# A nanobody against an HMA domain, mutation by mutation

Let's begin with a phenylalanine. It sat on a helix of our target, an HMA domain-containing protein from Bacteroidota, an aromatic ring in a neighbourhood rich in lysine and arginine. Facing it was a nanobody.

The target sequence: MKKLIIASVFLFAFQLNTKCQDTPKGTEKIEIKTSAVCGMCKERLEKEIGFTKGVRKATLNKDTKVFTIYYNPKKTNTEILKQKIAKTGYDADDVKADEKAHDKLPDCCKKGVESHD

The starting nanobody: QVQLVESGGGLVQAGGSLRLSCAASGFTLGPAIVYWYRQAPGKEREWVAAIQVLQGITEYADSVKGRFTISRDNAKNTVYLQMNSLKPEDTAVYYCYVEDDEDYWGQGTQVTVSA

Here is the predicted structure of the unmutated complex.
């Protein structure tokens, strides 16, 4: 019950956030909570997502684990972006990391094993 | 009005260097990803290098890593491909491809590397 209510509010909040004044015409913004834990995660994800078709800027805050992505909605969408994060081996909001990709990450990048610098 | 102009190709001896330019007018490269591709006679077009212009993040094909450097000059709205230690196998037409609101290919510039 509470999770469904939170999800509904989150969807509205995402919609409102994409209407922020800092997004140029033809660009949308999304913030995705990830399972990233270290600087290597930041570099890996920023490179992988930054070269995804339609992505204009991709910045991962390793402290909050929030991946902020500016993208062209004519070229990609939020589901494609979340799936690509998952295929790289990291959770992306409610999309779970691909297990094979996660297992191939360096040990310091694995979810739940070590949460340290 | 929208233009994507490649330049800097030419004939060079093996071991030499060339710098290619991809200059945009009528739109800004800042939000774009710029790719260099090349196509040798009788071969499929292959990716060479890419730059996410806004953040400056770069990536290279294995065949050119350590020899080629992609860079940008946002003030000139231009992306460069510095090609060092050129080999005859690098002979191709080099294309600039811009991914933004519109997908746009340059006309290509010939690079010929003699033995």
């Amino acid at each position: 019950m509470k999770k469904l209510i939170i999800a509904s509010v989150f969807l509205f909040a995402f919609q409102l956030n994409t209407k922020c004044q800092d997004t140029p015409k033809g660009t949308e913004k999304i913030e995705i909570k990830t399972s990233a834990v270290c600087g290597m995660c930041k570099e890996r994800l920023e490179k992988e997502i930054g070269f995804t078709k339609g992505v204009r800027k991709a910045t991962l805050n390793k402290d909050t684990k929030v991946f902020t992505i500016y993208y062209n909605p004519k070229k990609t969408n939020t589901e494609i972006l979340k799936q690509k994060i998952a295929k790289t081996g990291y959770d992306a909001d409610d999309v779970k990391a691909d297990e094979k990709a996660h297992d191939k990450l360096p040990d310091c990048c694995k979810k739940g094993v070590e949460s340290h610098d | 009005q929208v233009q994507l102009v490649e330049s800097g190709g030419g004939l060079v001896q093996a071991g030499g260097s060339l710098r290619l330019s991809c200059a945009a007018s009528g739109f800004t490269l800042g939000p774009a990803i710029v790719y260099w591709y090349r196509q040798a006679p009788g071969k499929e077009r292959e990716w060479v290098a890419a730059i996410q212009v806004l953040q400056g993040i770069t990536e290279y094909a294995d065949s050119v890593k350590g020899r080629f450097t992609i860079s940008r000059d946002n003030a000139k709205n231009t992306v460069y491909l510095q090609m060092n230690s050129l080999k005859p196998e690098d002979t191709a037409v080099y294309y600039c491809y811009v991914e933004d609101d519109e997908d746009y290919w340059g006309q290509g510039t010939q690079v010929t590397v003699s033995a």

Residues are numbered sequentially along each chain, with no antibody numbering scheme. Every structure and outcome here was computed, and none was measured in an assay.

At the outset, the nanobody's CDR1 and CDR2 surrounded that ring, target Phe51, while an acidic CDR3 faced target Lys53, Arg56 and Lys75. Each variant was built on, and compared with, the best design so far, which I'll call the parent sequence.

## 1. P31Y

The P31Y variant was expected to bind more tightly than the parent sequence. In CDR1, proline had rested against target Arg56. Tyrosine kept that contact and also reached target Pro24, probably because its broad ring could cover more of these loop and strand surfaces. The mutation was carried forward.

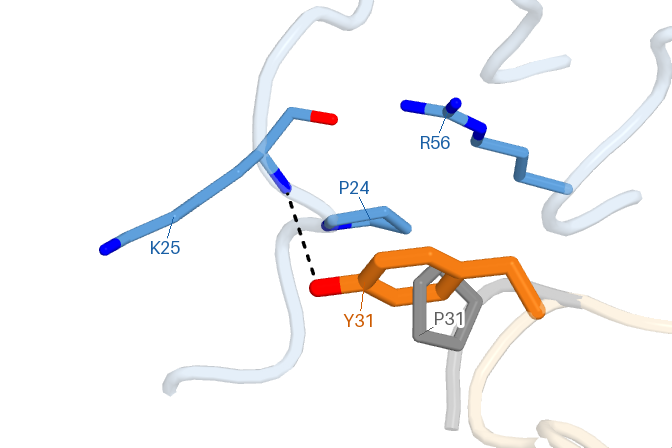
P31Y beside target Pro24, Lys25 and Arg56, with the old side chain gray, the new one orange and target residues blue. Throughout, dashed lines are the polar contacts of just the one model drawn; only those that persist from model to model count as bonds in the text.

## 2. I33S, Q52W and E59Y

Together, I33S, Q52W and E59Y were predicted to hurt binding badly. All three original side chains had touched target Phe51, and binder Gln52 had also hydrogen-bonded to the backbone of target Arg56. No reliable complex emerged, so I can't single out a culprit. The parent sequence stayed.

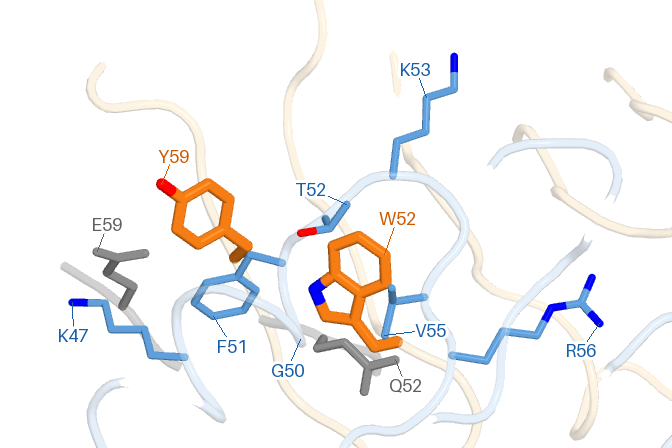
Q52W and E59Y near target Lys47, Phe51 and Arg56.

## 3. I57L

With I57L installed, the nanobody was modelled as a roughly equivalent binder. Isoleucine in CDR2 had lain across target Glu46, Lys47 and Phe51. Leucine kept only Phe51, while binder Glu99 gained a salt bridge to target Lys53. An equally large hydrophobic side chain apparently sufficed, but it was not adopted.

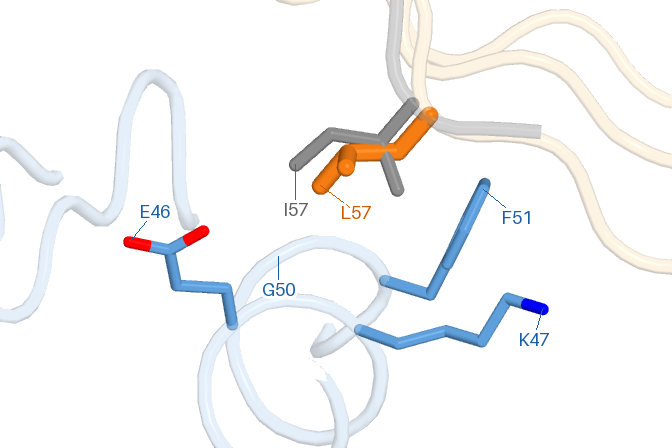
I57L beside target Glu46, Lys47 and Phe51.

## 4. E59W

For E59W, we'd have expected binding far weaker than that of the parent sequence. Glutamate in CDR2 had leaned on target Phe51, and with tryptophan the nanobody could not be placed with confidence. The bulky ring may not have fitted, or the charge near target Lys47 may have been missed. It was dropped.

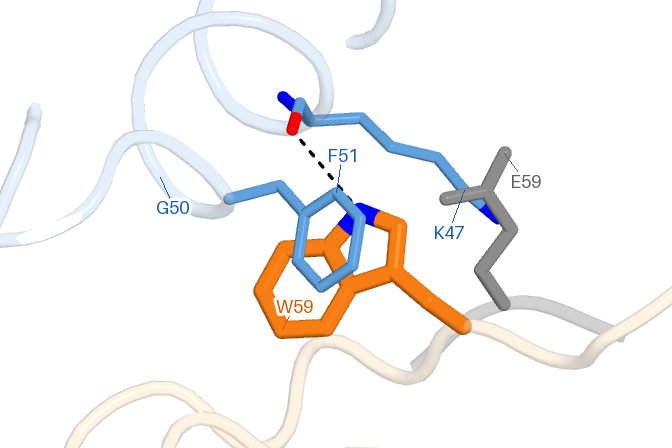
E59W near target Lys47, Gly50 and Phe51.

## 5. Y31E, E59G and D103L

Were Y31E, E59G and D103L adopted, the prediction was that the target would be held far more weakly. These removed the ring lying on target Pro24 and Arg56, a side chain against target Phe51, and a CDR3 acid that grazed target Lys53. With no trustworthy pose, the losses could not be separated, and none was kept.

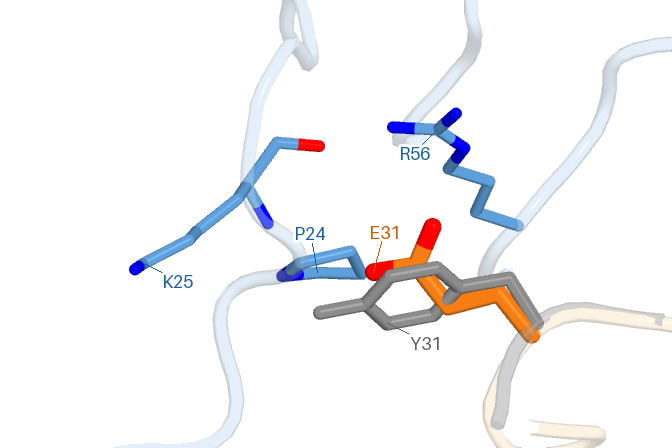
Y31E, laid onto the earlier design's pose, near target Pro24, Lys25 and Arg56.

## 6. Q55Y and I57N

Consider Q55Y with I57N: predicted affinity fell sharply. Binder Gln55 had touched target Lys57 and hydrogen-bonded to target Thr59 and the backbone of Ala58, while binder Ile57 had covered the helix. Adding bulk at one position or polarity at the other could have been responsible, but there was no dependable structure to consult. Both were discarded.

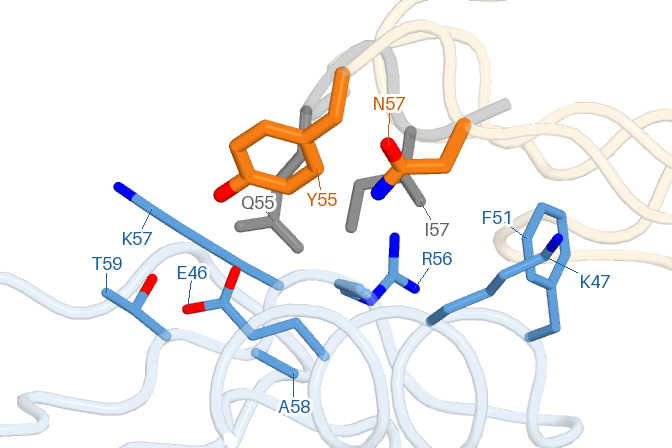
Q55Y and I57N near target Glu46, Phe51, Lys57 and Ala58.

## 7. I33Q and L54V

The variant with I33Q and L54V was expected to bind far more tightly. Isoleucine in CDR1 had simply touched target Phe51. Glutamine did so too, and added hydrogen bonds to the backbone of target Gly50, Thr52 and Val55. Valine in CDR2 preserved leucine's contact with target Lys57.

Elsewhere, binder Tyr31 reached target Thr23, binder Gln52 met target Gly50, and binder Glu99 paired with target Lys75. An amide satisfying exposed backbone is an attractive explanation, though neither mutation was tried alone. Both entered the parent sequence.

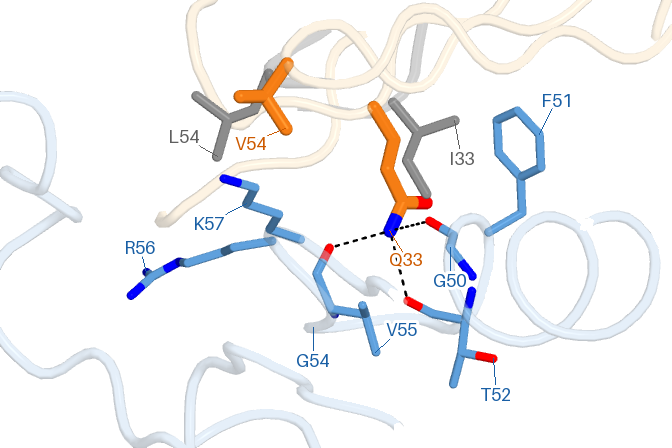
I33Q and L54V with target Gly50, Phe51, Thr52, Val55 and Lys57.

## 8. I57V

The I57V mutation was computed to hurt binding severely. Valine, one carbon smaller, still touched target Lys47 and Phe51 but no longer reached Glu46. Leucine had also given up Glu46, without penalty, in an earlier background, so that contact alone doesn't explain the result. Hydrophobic volume perhaps mattered more. Isoleucine stayed.

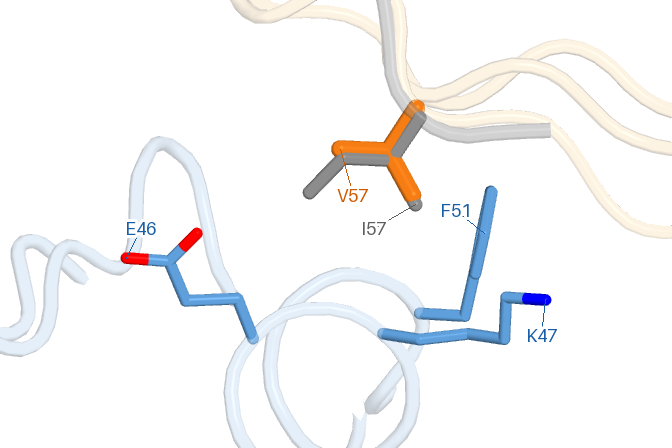
I57V beside target Glu46, Lys47 and Phe51.

## 9. I51L and D103R

With I51L and D103R installed, the nanobody was predicted to be a far inferior binder. Binder position 51 only brushed target Phe51, before and after. Binder Asp103, however, had formed salt bridges with target Lys53 and Lys75, and arginine put a positive charge beside Lys53. Binder Glu99 also lost its bridge to Lys75. I suspect the charge reversal, although it was not isolated. Neither mutation was kept.

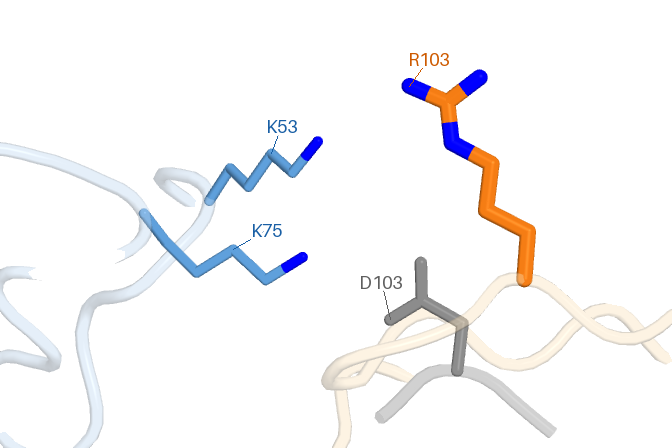
D103R near target Lys53 and Lys75.

## 10. T58L, E59V and E99L

For T58L, E59V and E99L together, expected binding was weaker than that of the parent sequence. Binder position 58 remained peripheral, and valine kept glutamate's contacts with target Lys47 and Phe51. Leucine at 99 still touched target Lys53 but could not form the salt bridge to Lys75, which also lost its links to binder Asp100 and Asp103. Those losses plausibly contributed, and the set was rejected.

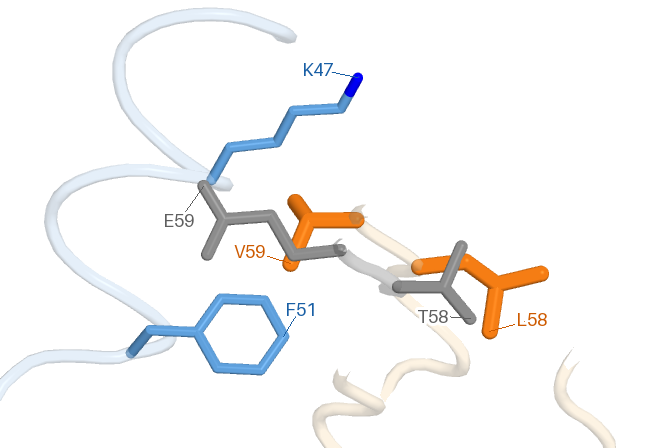
E59V and T58L near target Lys47 and Phe51.

## 11. Q55M

With Q55M, the target was predicted to be held about equally tightly. Methionine gave up glutamine's hydrogen bonds to target Ala58 and Thr59, and instead spread over target Glu46, Gly50, Lys57 and Ala58. Broader packing seemed to offset the lost polar bonds. Glutamine remained in the parent sequence.

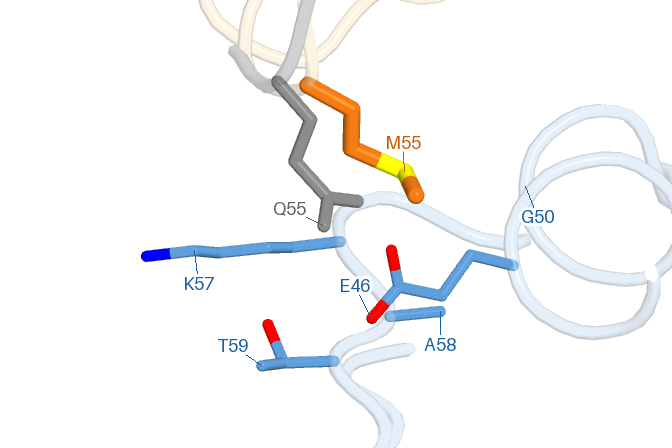
Q55M among target Glu46, Gly50, Lys57, Ala58 and Thr59.

## 12. I51V and E59F

Take I51V with E59F: computed affinity was greatly lowered. Binder Ile51 had hardly met the target, whereas binder Glu59 had lain against target Lys47 and Phe51. As with tyrosine and tryptophan at 59, no convincing pose was found. That pattern pointed toward the aromatic ring without clearing I51V, and both were dropped.

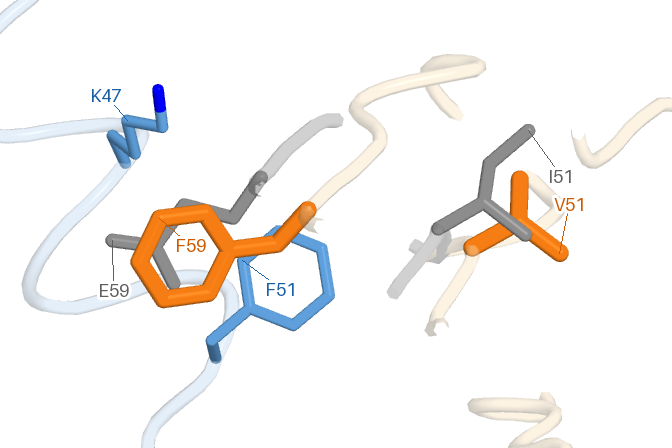
E59F and I51V near target Lys47 and Phe51.

## 13. Q52N

One would have expected the Q52N variant to bind far more weakly. Glutamine had lain along target Gly50 and Phe51 and hydrogen-bonded to the backbone of Arg56. Asparagine still touched Phe51 but bonded to the Gly50 backbone instead, and binder Tyr31 lost target Thr23. The same amide, one carbon shorter, apparently could not reach the strand. Glutamine stayed.

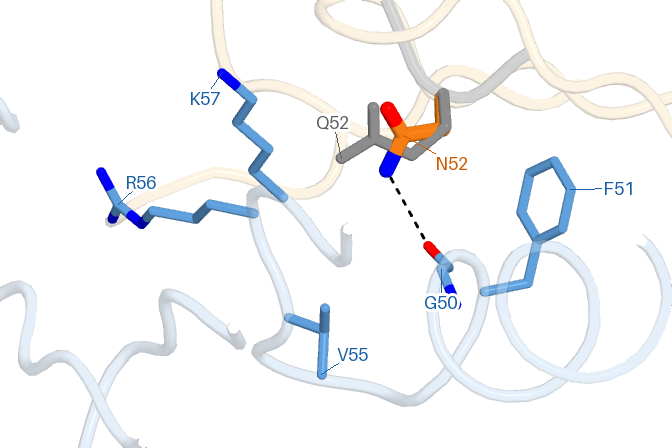
Q52N with target Gly50, Phe51, Val55 and Arg56.

## 14. D103N

The D103N mutation hurt predicted binding. Asparagine has nearly aspartate's shape without its charge, and the salt bridges to target Lys53 and Lys75 gave way to a glancing contact with Lys75. Binder Glu99 lost its bridge to that lysine too. This was the cleanest evidence that negative charge mattered here, and aspartate was retained.

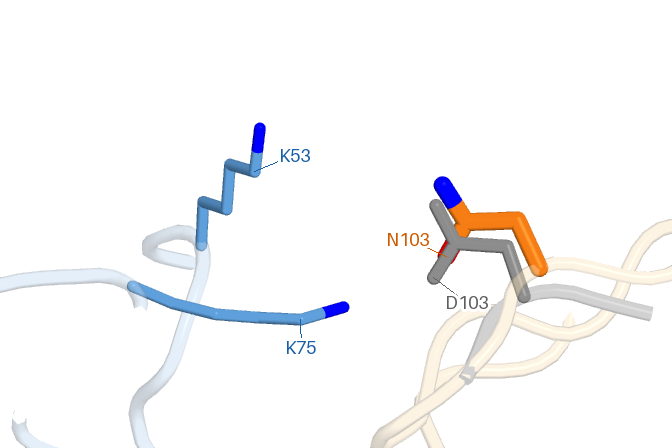
D103N near target Lys53 and Lys75.

## 15. Y31H and Y35F

With Y31H and Y35F in place, the nanobody was modelled as a much poorer binder. Binder Tyr31 had spanned target Thr23, Pro24, Arg56 and Lys57, and the smaller histidine kept only Pro24 and Arg56. Binder position 35 skimmed target Phe51 either way. Reduced coverage was a plausible cause, though the missing hydroxyl at 35 could also have mattered. Both tyrosines stayed.

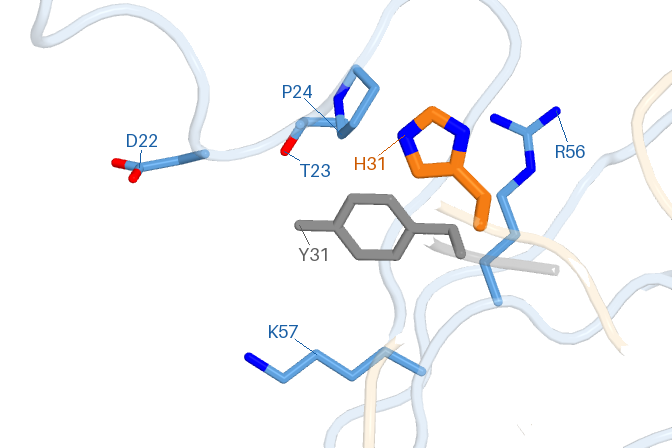
Y31H beside target Thr23, Pro24, Arg56 and Lys57.

## 16. Q52W and T58A

For Q52W with T58A, we'd have expected binding far below that of the parent sequence. Tryptophan added contacts along target Arg56, Lys57 and Ala58, but lacked glutamine's hydrogen bond to the Arg56 backbone. Binder Gln33 and Gln55 also lost hydrogen bonds, to target Thr52 and Thr59 respectively, while binder position 58 stayed marginal. Extra surface seemingly could not replace well-placed polar bonds. The pair was discarded.

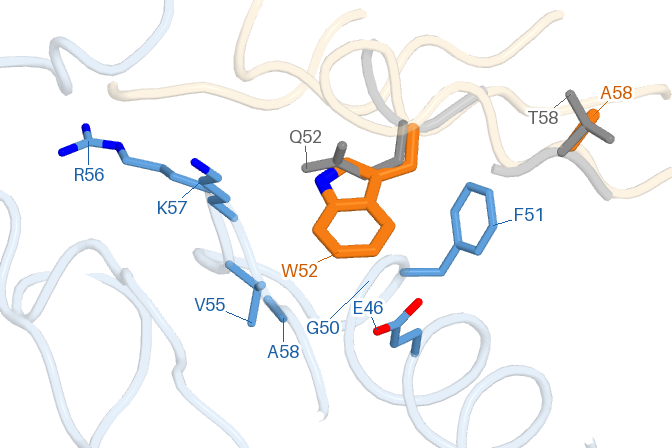
Q52W and T58A near target Gly50, Phe51, Arg56, Lys57 and Ala58.

## 17. Q55M, E59D and D100L

With Q55M, E59D and D100L together, the target was predicted to be held more tightly. Methionine again traded hydrogen bonds for wider packing. Aspartate kept glutamate's contacts and added a salt bridge to target Lys47. Leucine in CDR3 preserved a backbone hydrogen bond to target Lys75, added another to Arg56, and lay against that arginine, which also gained a salt bridge from binder Glu99.

Because Q55M alone had been neutral, the gain probably involved the other mutations or the combination. All three were carried forward.

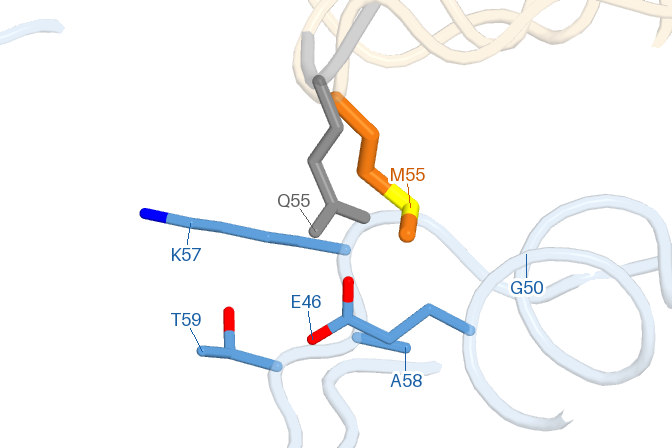
Q55M with target Glu46, Gly50, Lys57, Ala58 and Thr59.

## 18. L100M

Consider L100M: predicted affinity was essentially unchanged. Methionine still lay on target Arg56, kept the backbone bond to Lys75 and reached target Pro24. However, the backbone bond to Arg56 disappeared, as did binder Asp101's salt bridge to it. The gains and losses appeared to cancel, and leucine stayed.

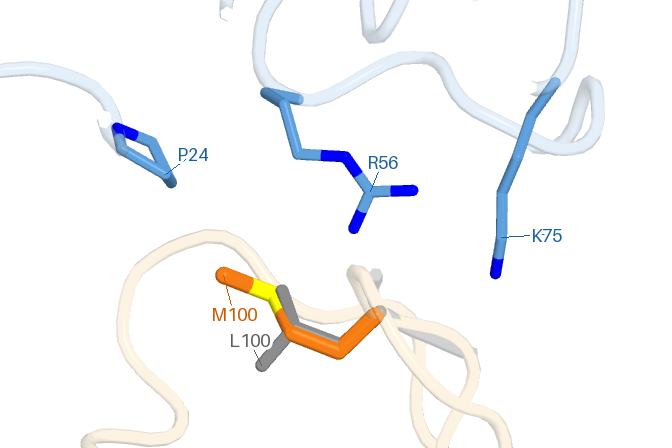
L100M beside target Pro24, Arg56 and Lys75.

## What the predictions favored

The best design overall came from variant 17 and carried P31Y, I33Q, L54V, Q55M, E59D and D100L. It was predicted to bind far better than the starting nanobody, with a confidently modelled interface.

The final sequence: QVQLVESGGGLVQAGGSLRLSCAASGFTLGYAQVYWYRQAPGKEREWVAAIQVVMGITDYADSVKGRFTISRDNAKNTVYLQMNSLKPEDTAVYYCYVELDEDYWGQGTQVTVSA

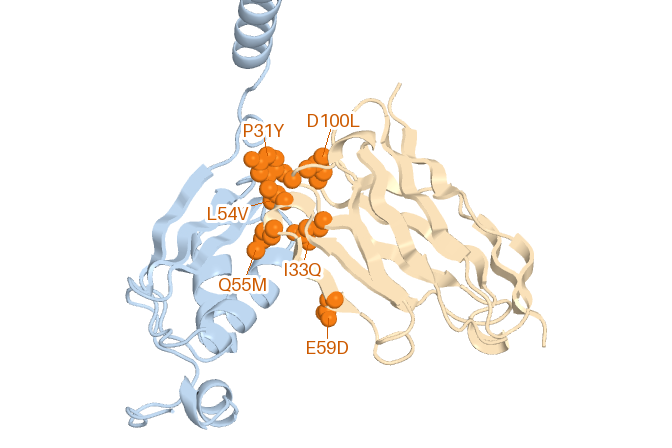
The whole final complex, with the target pale blue, the binder pale orange and side chains that differ from the start as orange spheres.

So what did this target want? Around its Phe51, the predictions favored glutamines at binder positions 33 and 52, long enough to touch the ring and hydrogen-bond to nearby backbone, and a hydrophobe the size of isoleucine or leucine at 57. They favored tyrosine at 31, spanning target Pro24 and Arg56, and acids facing the basic residues, with 59 toward target Lys47 and 99, 101 and 103 toward target Arg56 and Lys75. Binder position 55 accepted glutamine or methionine, and 100 accepted leucine or methionine.

What they disfavored was an aromatic ring at binder position 59, a shorter side chain at 52 or 57, and loss of the negative charge at 103. Tryptophan at 52 and histidine or glutamate at 31 also looked unpromising, though those were only seen alongside other mutations.